The target is a MerR family DNA-binding transcriptional regulator from Micrococcales.

Target sequence: MAGLGGGFSAGEHDGGTAAGADGGAARWAGGRNELGLYAISVAAELVGTGQQNLRLYERKGLLTPERTDGGTRRYSEANLVTLRRIGVLLDEGLNLAGVKLVLELEAANRGLAEDNRGLTEDNRELRADNRGLRKDLKRARGSSQPD

Starting binder sequence: SEAEEFVDLQINEYQNPDGTPLPELAAALKDDEQEYTKQELEDLIEATKDGLEGDSPEDEAKKIIYEVLQEELEYVENNPELLEEREAEAEEAQ

Backbone model:
């Protein structure tokens, strides 16, 4: 068992975070993990930083929590993932400008990976369609068609 | 601490290559400060006090942050309605 920690083959199965698979949730404001569930004090406690830091990160453009009708911030599960990632990057010695660039590059990389998978599937489908059309053409040429 | 983390983040964001503070530090901090509770202001101010006696570039930055936040603390203390709004958001998770 090629070490469970090292056993991940890229691209064999885990195309899916669960959030990407739920077509029903797509009709809402961005799916279940994008709903604003947590108040700022709860989010701060969950990620282990101060509320003033969460507000700072928002003002620097690192994330955008939802607001209630009264203007109160609500943080989603996706926001918490971003906040935890910010913490890791800061611990590695980046400043906020560096963190922002990394987050942007990571988002762009995920987008390109999604595009690549989509193009690969499209290519496979076109090849299958092409084989079918070649078979149809051969059939039309190879048989006399009674009227 | 969390307050020290915030102070360090601001210093690192607004410093010259030689570590001296950029002139934008005070203005940027002032733009960001209007949501602080009194307790947050006090904690942030306390996190800067060790710079008041020194002359390093970091100490210079801390003096700038200290002065801006002291002004905001005084403003908030003179406007208690504003303080109540900030405190309500901080207590929301209870």
């Amino acid at each position: 068992m090629a070490g469970l920690g090292g056993g991940f083959s890229a691209g064999e199965h885990d195309g899916g975070t669960a959030a990407g698979a739920d077509g029903g949730a797509a009709r809402w404001a961005g799916g279940r993990n994008e709903l604003g569930l947590y108040a700022i004090s709860v989010a701060a406690e969950l990620v282990g930083t101060g509320q003033q830091n969460l507000r700072l990160y928002e003002r620097k453009g690192l994330l955008t929590p939802e607001r209630t009708d009264g203007g109160t911030r609500r943080y989603s599960e996706a926001n918490l993932v971003t906040l935890r990632r910010i913490g890791v990057l800061l611990d590695e010695g980046l400043n906020l400008a560096g963190v922002k660039l990394v987050l942007e590059l990571e988002a762009a990389n995920r987008g390109l990976a999604e595009d690549n998978r989509g193009l690969t599937e499209d290519n496979r489908e076109l090849r299958a369609d092409n084989r079918g059309l070649r078979k149809d053409l051969k059939r039309a040429r190879g048989s006399s068609q009674p009227d | 601490s969390e307050a020290e983390e915030f102070v360090d983040l601001q210093i690192n964001e607004y410093q010259n290559p030689d570590g001296t503070p950029l002139p934008e530090l005070a203005a940027a901090l002032k733009d960001d400060e209007q949501e602080y509770t009194k307790q947050e202001l006090e904690d942030l101010i306390e996190a800067t006090k060790d710079g008041l006696e020194g002359d390093s570039p970091e100490d210079e930055a801390k003096k700038i942050i200290y002065e801006v936040l002291q002004e905001e603390l005084e403003y908030v203390e003179n406007n208690p309605e504003l303080l109540e709004e900030r405190e309500a958001e901080a207590e929301e998770a209870q």

All structures and changes in binding described here come from computation, and none has been measured.

For L9->I + Q10->L + D32->V + E89->Q, predicted binding is improved over the starting design. Binder I9 still packs against target L90 and L96 but leaves L56 and Y57, and binder L10 makes no stable contact. Binder V32 trades a salt bridge to target R59 for added packing on L56, while binder Q89 loses the bridge to target R73. Elsewhere, binder N12 reaches target N95, and binder E13 packs against target L96 and hydrogen-bonds to its backbone. These gains may outweigh the losses, though no single mutation can be credited. This variant becomes the current lead.

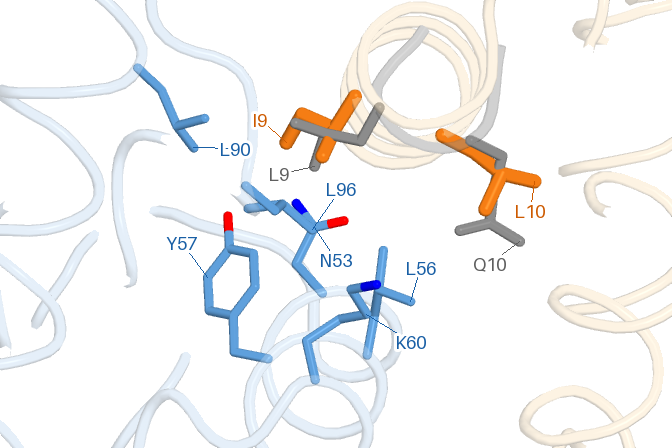
L9->I + Q10->L near target L56, Y57, L90 and L96, with old side chains in gray, new ones in orange and target residues in blue. Here and below, any dashes link polar atoms that lie close in one sampled model; some don't hold up in repeat predictions, and the text doesn't count them.

E5->Y is predicted to be strongly deleterious. In the current lead, E5 on helix 1 hydrogen-bonds to target T49 and N53. The variant cannot be placed reliably on the target, possibly because a bulky ring cannot reproduce the bonds of the carboxylate.

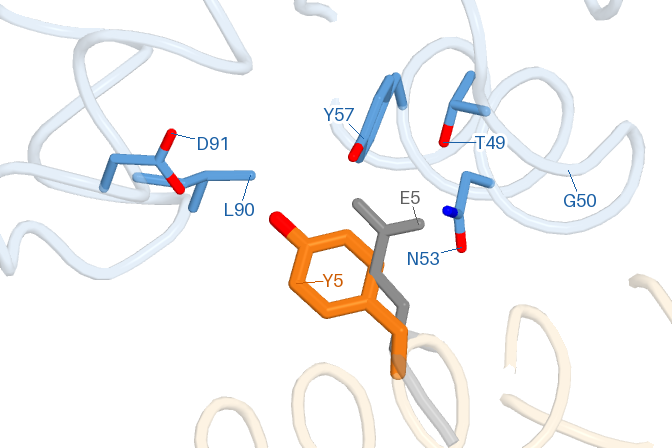
E5->Y beside target T49, G50 and N53.

With Y36->F, the design is expected to be a much stronger binder. This binder loop residue rests against target Q52 both before and after losing its hydroxyl, so the contacts do not explain the gain. Phenylalanine may avoid the cost of partly burying a polar group. The mutation joins the current lead.

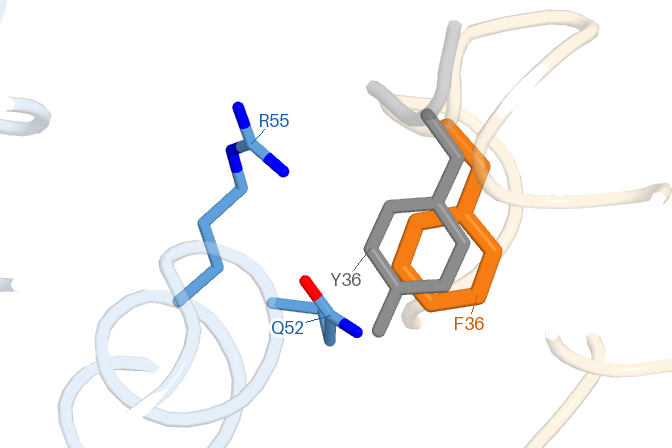
Y36->F with target Q52 and R55.

The predicted effect of E2->I + E35->L is strongly negative. Binder I2 adds target T49 to the existing contact with G50. On helix 2, binder L35 still lies against target R55 and hydrogen-bonds to it through the binder backbone, but the salt bridges to target R55 and R73 are gone. Removing a negative charge beside these arginines is a likely cost, although the mutations are not tested separately.

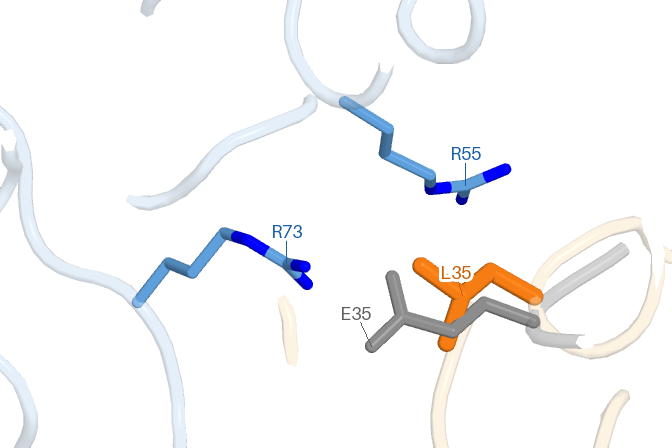
E35->L with target R55 and R73.

I9->Y + N12->T greatly reduces predicted binding and leaves no dependable model of the complex. In the current lead, I9 meets the hydrophobic target residues L90 and L96, and binder N12 lies against target N95. Tyrosine may be too large and polar for the leucine patch, and threonine may also suit helix 1 poorly.

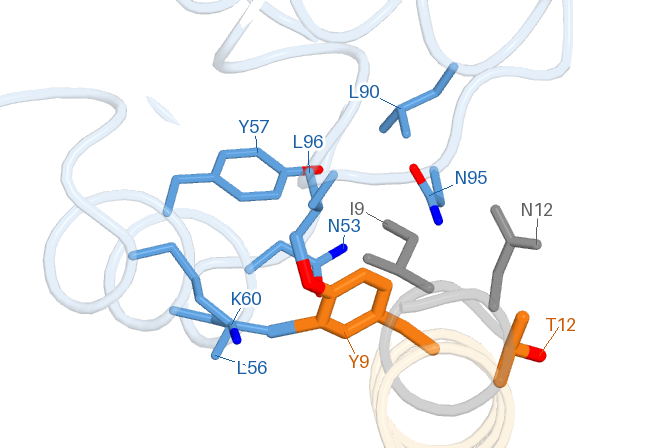
I9->Y + N12->T near target L90, N95 and L96.

The variant I9->L + E13->D + V32->D + F36->Y is expected to be a far weaker binder, and its placement is uncertain. It undoes the favorable F36 next to target Q52, along with earlier mutations near target L90, L96 and L56. It also shortens binder E13, which forms a salt bridge with target K60 and hydrogen-bonds to the backbone of target L96 and A97. The return of tyrosine probably contributes, but the share of the others is unknown.

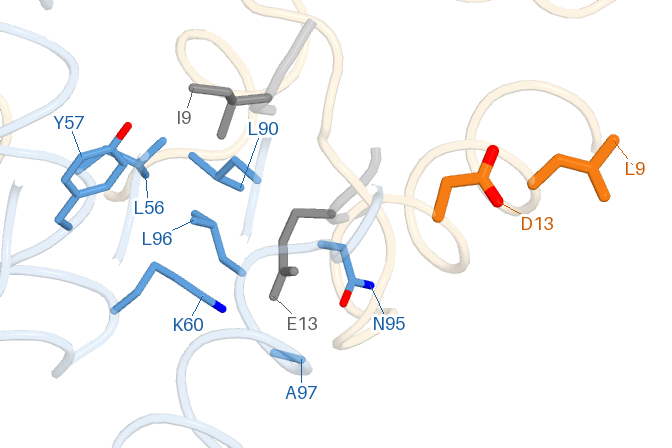
E13->D + I9->L near target K60, L90, L96 and A97, with the variant superimposed on the earlier design's pose.

For E13->I + D31->E, the predicted effect is strongly negative, and no reliable binding mode emerges. Isoleucine can neither pair with target K60 nor accept hydrogen bonds from the target backbone, which makes the loss of binder E13 the likelier cause. The milder mutation at binder D31 keeps the charge, though added length could disturb its salt bridge to target R59.

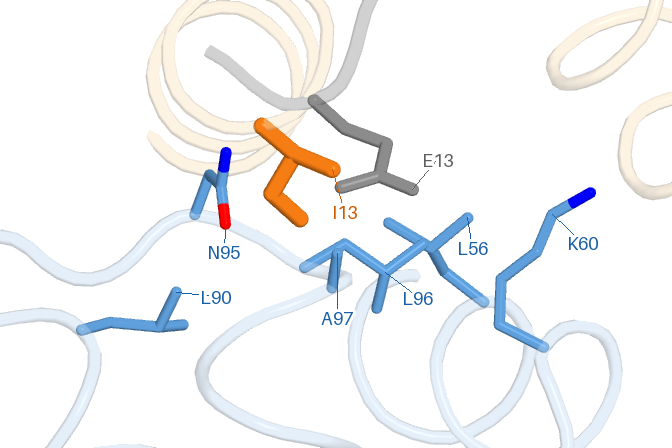
E13->I beside target K60, L96 and A97.

E2->K + F6->L + N12->K + E13->I is predicted to be highly deleterious. All the mutations fall on binder helix 1, where E2 meets target G50, F6 covers target Q52, N53 and L56, and N12 touches target N95. The variant gives up an aromatic ring and the polar bonds of binder E13, and makes the helix much less negative. Without a trustworthy bound structure, these effects cannot be disentangled.

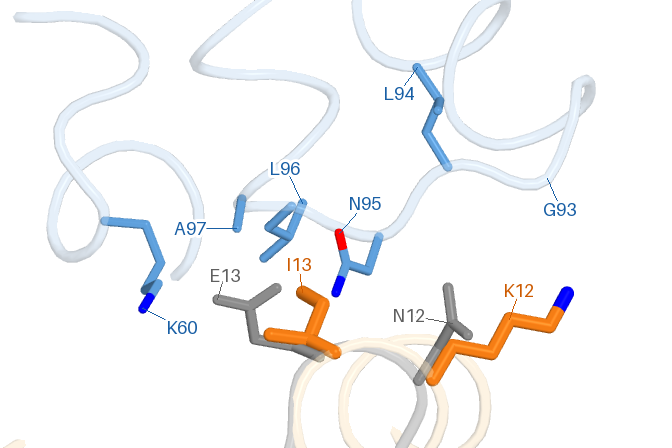
E13->I + N12->K near target K60, N95 and L96, with the variant overlaid on the earlier design's pose.

Predicted binding is essentially unchanged by E2->N + Q34->P. Binder N2 packs against target G50 as the glutamate does, suggesting that this contact needs no charge. Binder position 34, on helix 2, has no persistent contact as either glutamine or proline. A contact between binder E92 and target T72 disappears without evident cost. The current lead is retained.

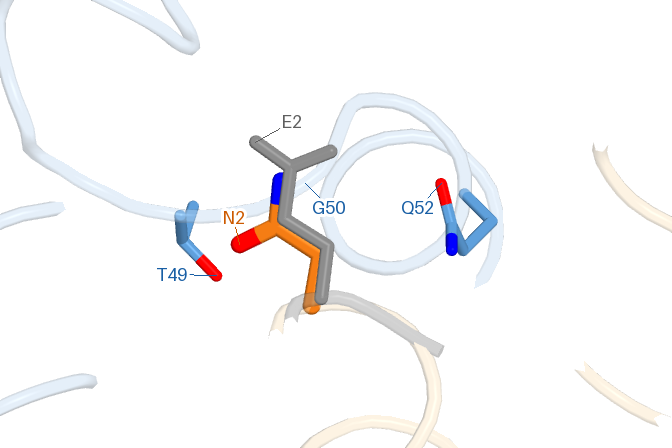
E2->N with target T49, G50 and Q52.

With E2->Q + F6->I + D31->Y + A93->T, predicted binding is sharply reduced and the bound arrangement is unresolved. The variant removes the ring of binder F6 from target Q52, N53 and L56, and the charge of binder D31 from target R59. Either loss plausibly matters more than the mutations at binder E2, which touches only target G50, or binder A93, which just grazes target A39, S41 and R74.

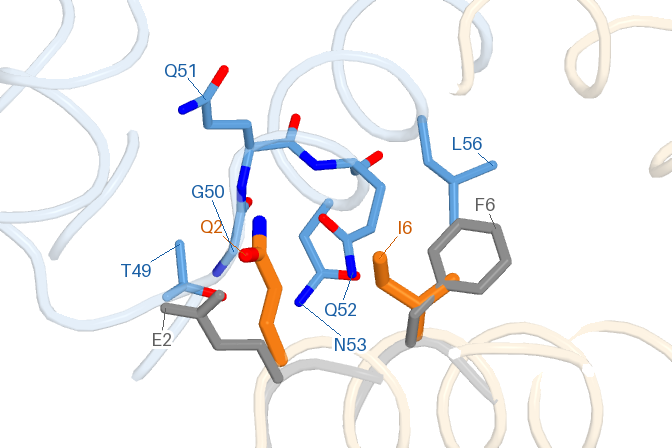
E2->Q + F6->I near target G50, Q52, N53 and L56, with the variant placed on the earlier design's pose.

I9->W + E40->Q is expected to give a much weaker binder, for which no convincing complex is obtained. Tryptophan may crowd the site that binder I9 occupies against target L90 and L96, as tyrosine may have done. However, glutamine also removes the charge with which binder E40, on helix 3, pairs with target R55, so size is only one possible explanation.

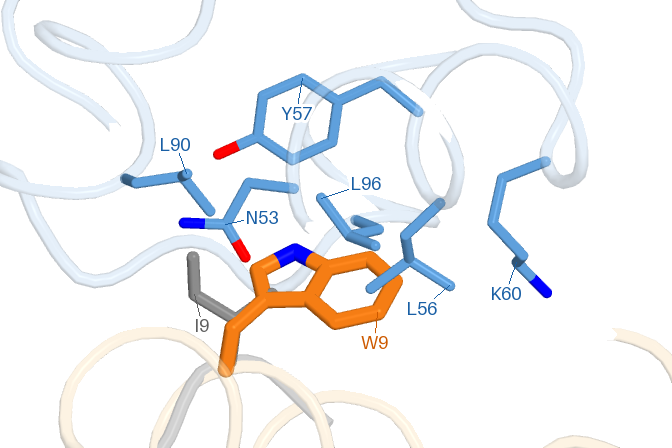
I9->W among target L56, Y57, L90 and L96, with the variant superimposed on the earlier design's pose.

The combination E2->D + I9->L + E35->D + Q39->E has a large negative predicted effect. Local contacts barely account for it: binder D2 stays on target G50, binder L9 adds target L56, binder D35 still pairs with target R55 and R73, and binder E39 makes no lasting contact. Elsewhere, binder E5 loses its hydrogen bonds to target T49 and N53, and binder N12 leaves target N95. Together, these conservative mutations may shift how helix 1 sits.

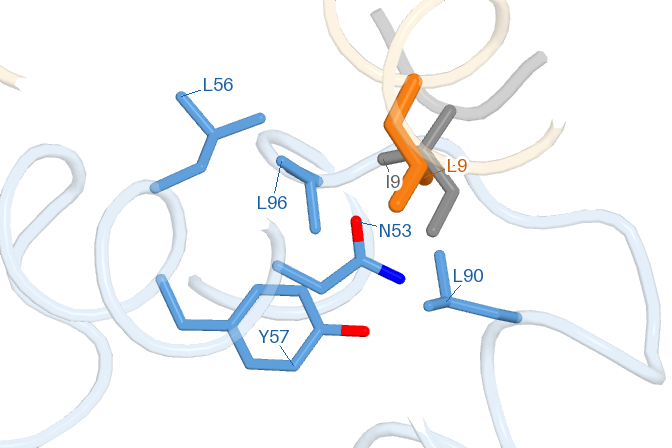
I9->L with target L56, L90 and L96.

V32->M is predicted to be deleterious. On helix 2 of the current lead, valine only brushes target L56, whereas methionine packs against target L56 and R59. Meanwhile, binder N12 loses target N95, and binder E13 and Y14 lose hydrogen bonds to the target A97 backbone and K60, respectively. The longer side chain seems to gain local packing at the expense of the neighboring polar contacts.

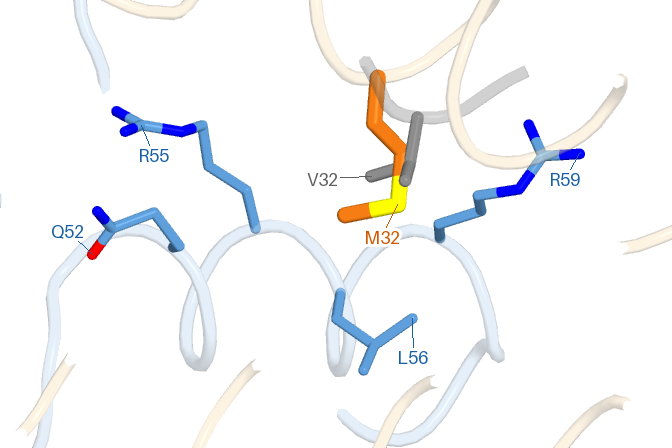
V32->M beside target L56 and R59.

The predicted effect of Q89->E + A93->L is positive. Binder Q89, on helix 5, hardly reaches target G71, but the restored glutamate packs against target I40 and T72, forms a salt bridge with R73 and hydrogen-bonds to its backbone. Binder L93 only skims target S41 and V42. Nearby, the backbones of binder A90 and E92 bond to target Q51 and S41, respectively, and E92 moves from target T72 to A39. Binder E35 loses its bridge to target R55. The contacts point to E89 anchoring the binder's C-terminal end, although its effect is not isolated. Both mutations enter the current lead.

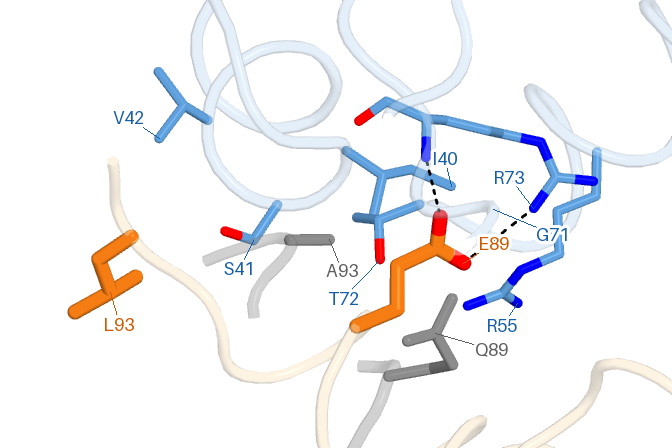
Q89->E + A93->L near target I40, S41, V42, T72 and R73, with the old binder overlaid on the new pose.

For E35->W + E92->W, predicted binding is greatly reduced. Binder W35 still lies against target R55 but lacks the salt bridges to target R59 and R73. In the binder's terminal loop, W92 contacts target A39 and R74 without the former bridge to R74 or backbone bond to S41, and binder A90 loses its bond to target Q51. New contacts, including a bridge from binder E89 to target R55, apparently cannot make up for removing acids from this arginine-rich surface.

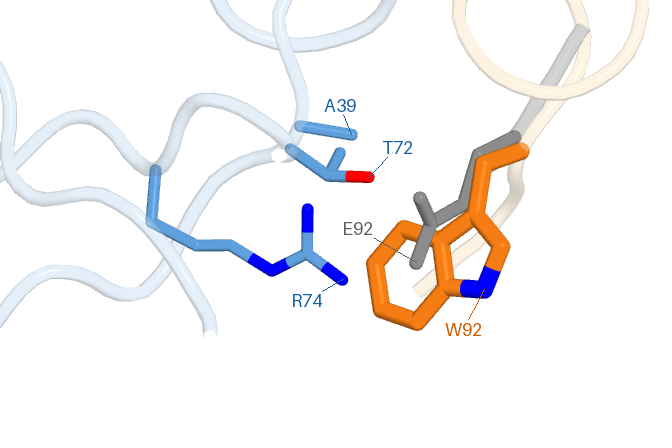
E92->W with target A39, T72 and R74.

E89->L + E92->L is expected to produce a far weaker binder. Binder L89 keeps none of the glutamate's contacts with target I40, T72 and R73. Binder L92 leaves target A39, S41 and R74 and merely grazes T72. The bond from binder A90 to target Q51 is also lost, although binder N12 gains one to the backbone of target L94. The binder's C-terminal end appears to have largely let go.

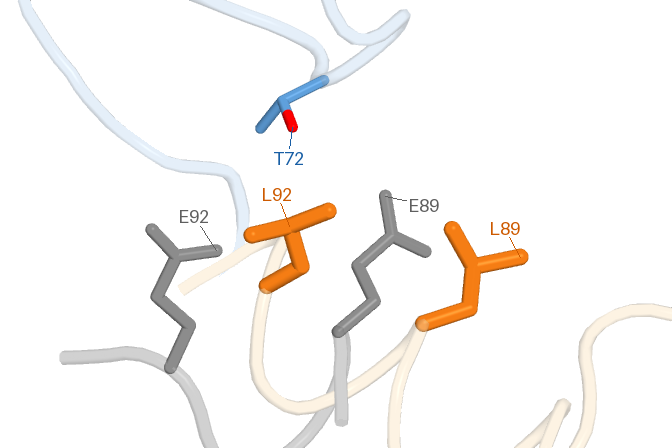
E92->L + E89->L near target T72, with the old binder superimposed on the new pose.

The variant E2->S + E13->D + E35->D + F36->Y has a strongly negative predicted effect. Binder S2 and Y36 gain hydrogen bonds to target Q52, and binder D13 keeps the polar bonds to target K60, L96 and A97. However, D13 no longer packs against K60, binder D35 loses the bridge to target R59, and binder E5 and L10 lose their contacts with target N53 and L56, respectively. The shorter acids may fit less well, and tyrosine at binder position 36 is already disfavored when compared on its own.

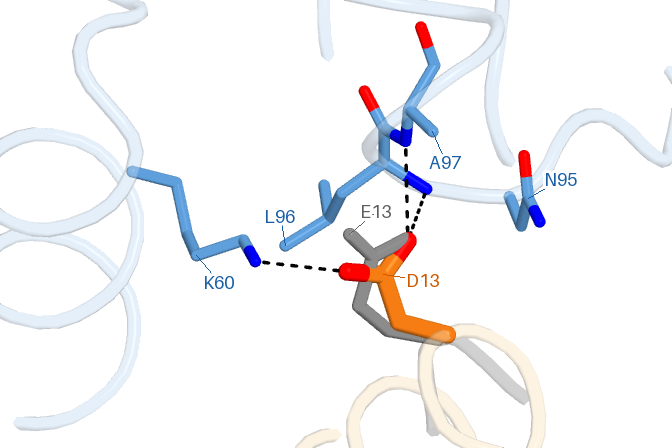
E13->D beside target K60, L96 and A97.

E92->L + L93->M is predicted to be roughly neutral. Binder L92 loses the salt bridge to target R74 but keeps the packing on A39 and the backbone bond to S41, while the backbone of binder Q94 picks up R74. Binder M93, like leucine, makes only glancing contact with target S41 and V42. Since L92 is tolerated here, the predicted cost of E89->L + E92->L probably arises mainly at binder position 89. The current lead is kept.

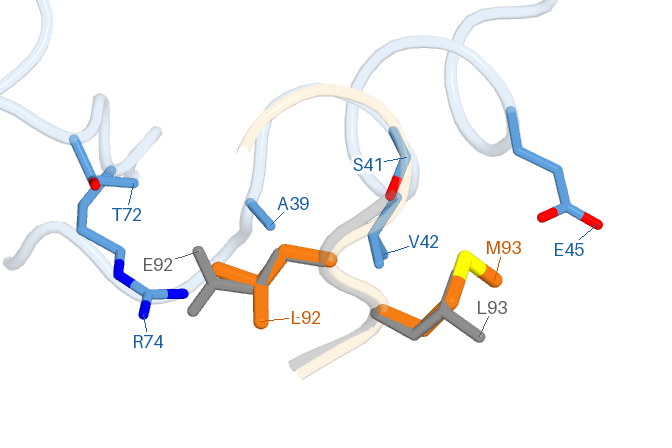
E92->L + L93->M near target A39, S41, V42 and R74.

The best design overall carries L9->I + Q10->L + D32->V + Y36->F + A93->L, with E89 back as in the starting sequence. Its interface is modelled with confidence, and it is expected to be a much stronger binder than the starting design.

Final binder sequence: SEAEEFVDILINEYQNPDGTPLPELAAALKDVEQEFTKQELEDLIEATKDGLEGDSPEDEAKKIIYEVLQEELEYVENNPELLEEREAEAEELQ

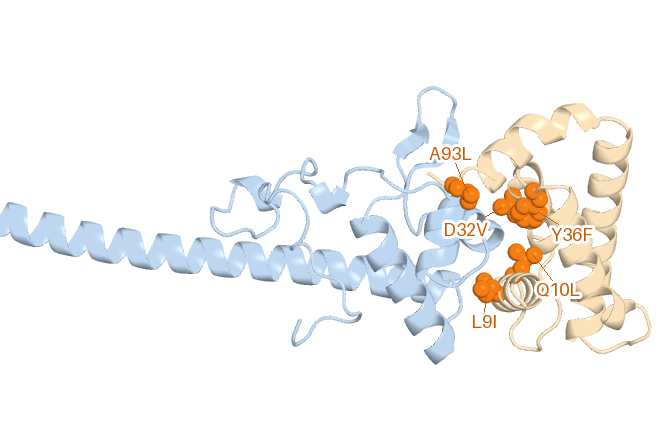
The whole final complex, with the target in pale blue, the binder in pale orange and side chains that differ from the start as orange spheres.

Against this target, the predictions favor a helix 1 with closely fitted hydrophobic residues flanked by glutamates. Binder F6, I9 and L10 together cover target L56, Y57, L90 and L96. On one side, binder E5 bonds to target T49 and N53. On the other, binder E13 and Y14 hold target K60, and E13 also bonds to the backbone of target L96 and A97. The target arginines R55, R59 and R73 are best met by acids, supplied by binder D31, E35, E40 and E89. Single mutations support glutamate over tyrosine at binder position 5, valine over methionine at 32 and phenylalanine over tyrosine at 36, while the other preferences are inferred from combined mutations.

Binder positions 2, 34, 92 and 93 accept at least some substitutions. The predictions disfavor large aromatic residues at binder position 9, replacing F6, shortening or neutralizing E13 and E35, and leucine in place of E89. Added packing or a new hydrogen bond appears to be of little use if it disturbs the polar contacts along helix 1.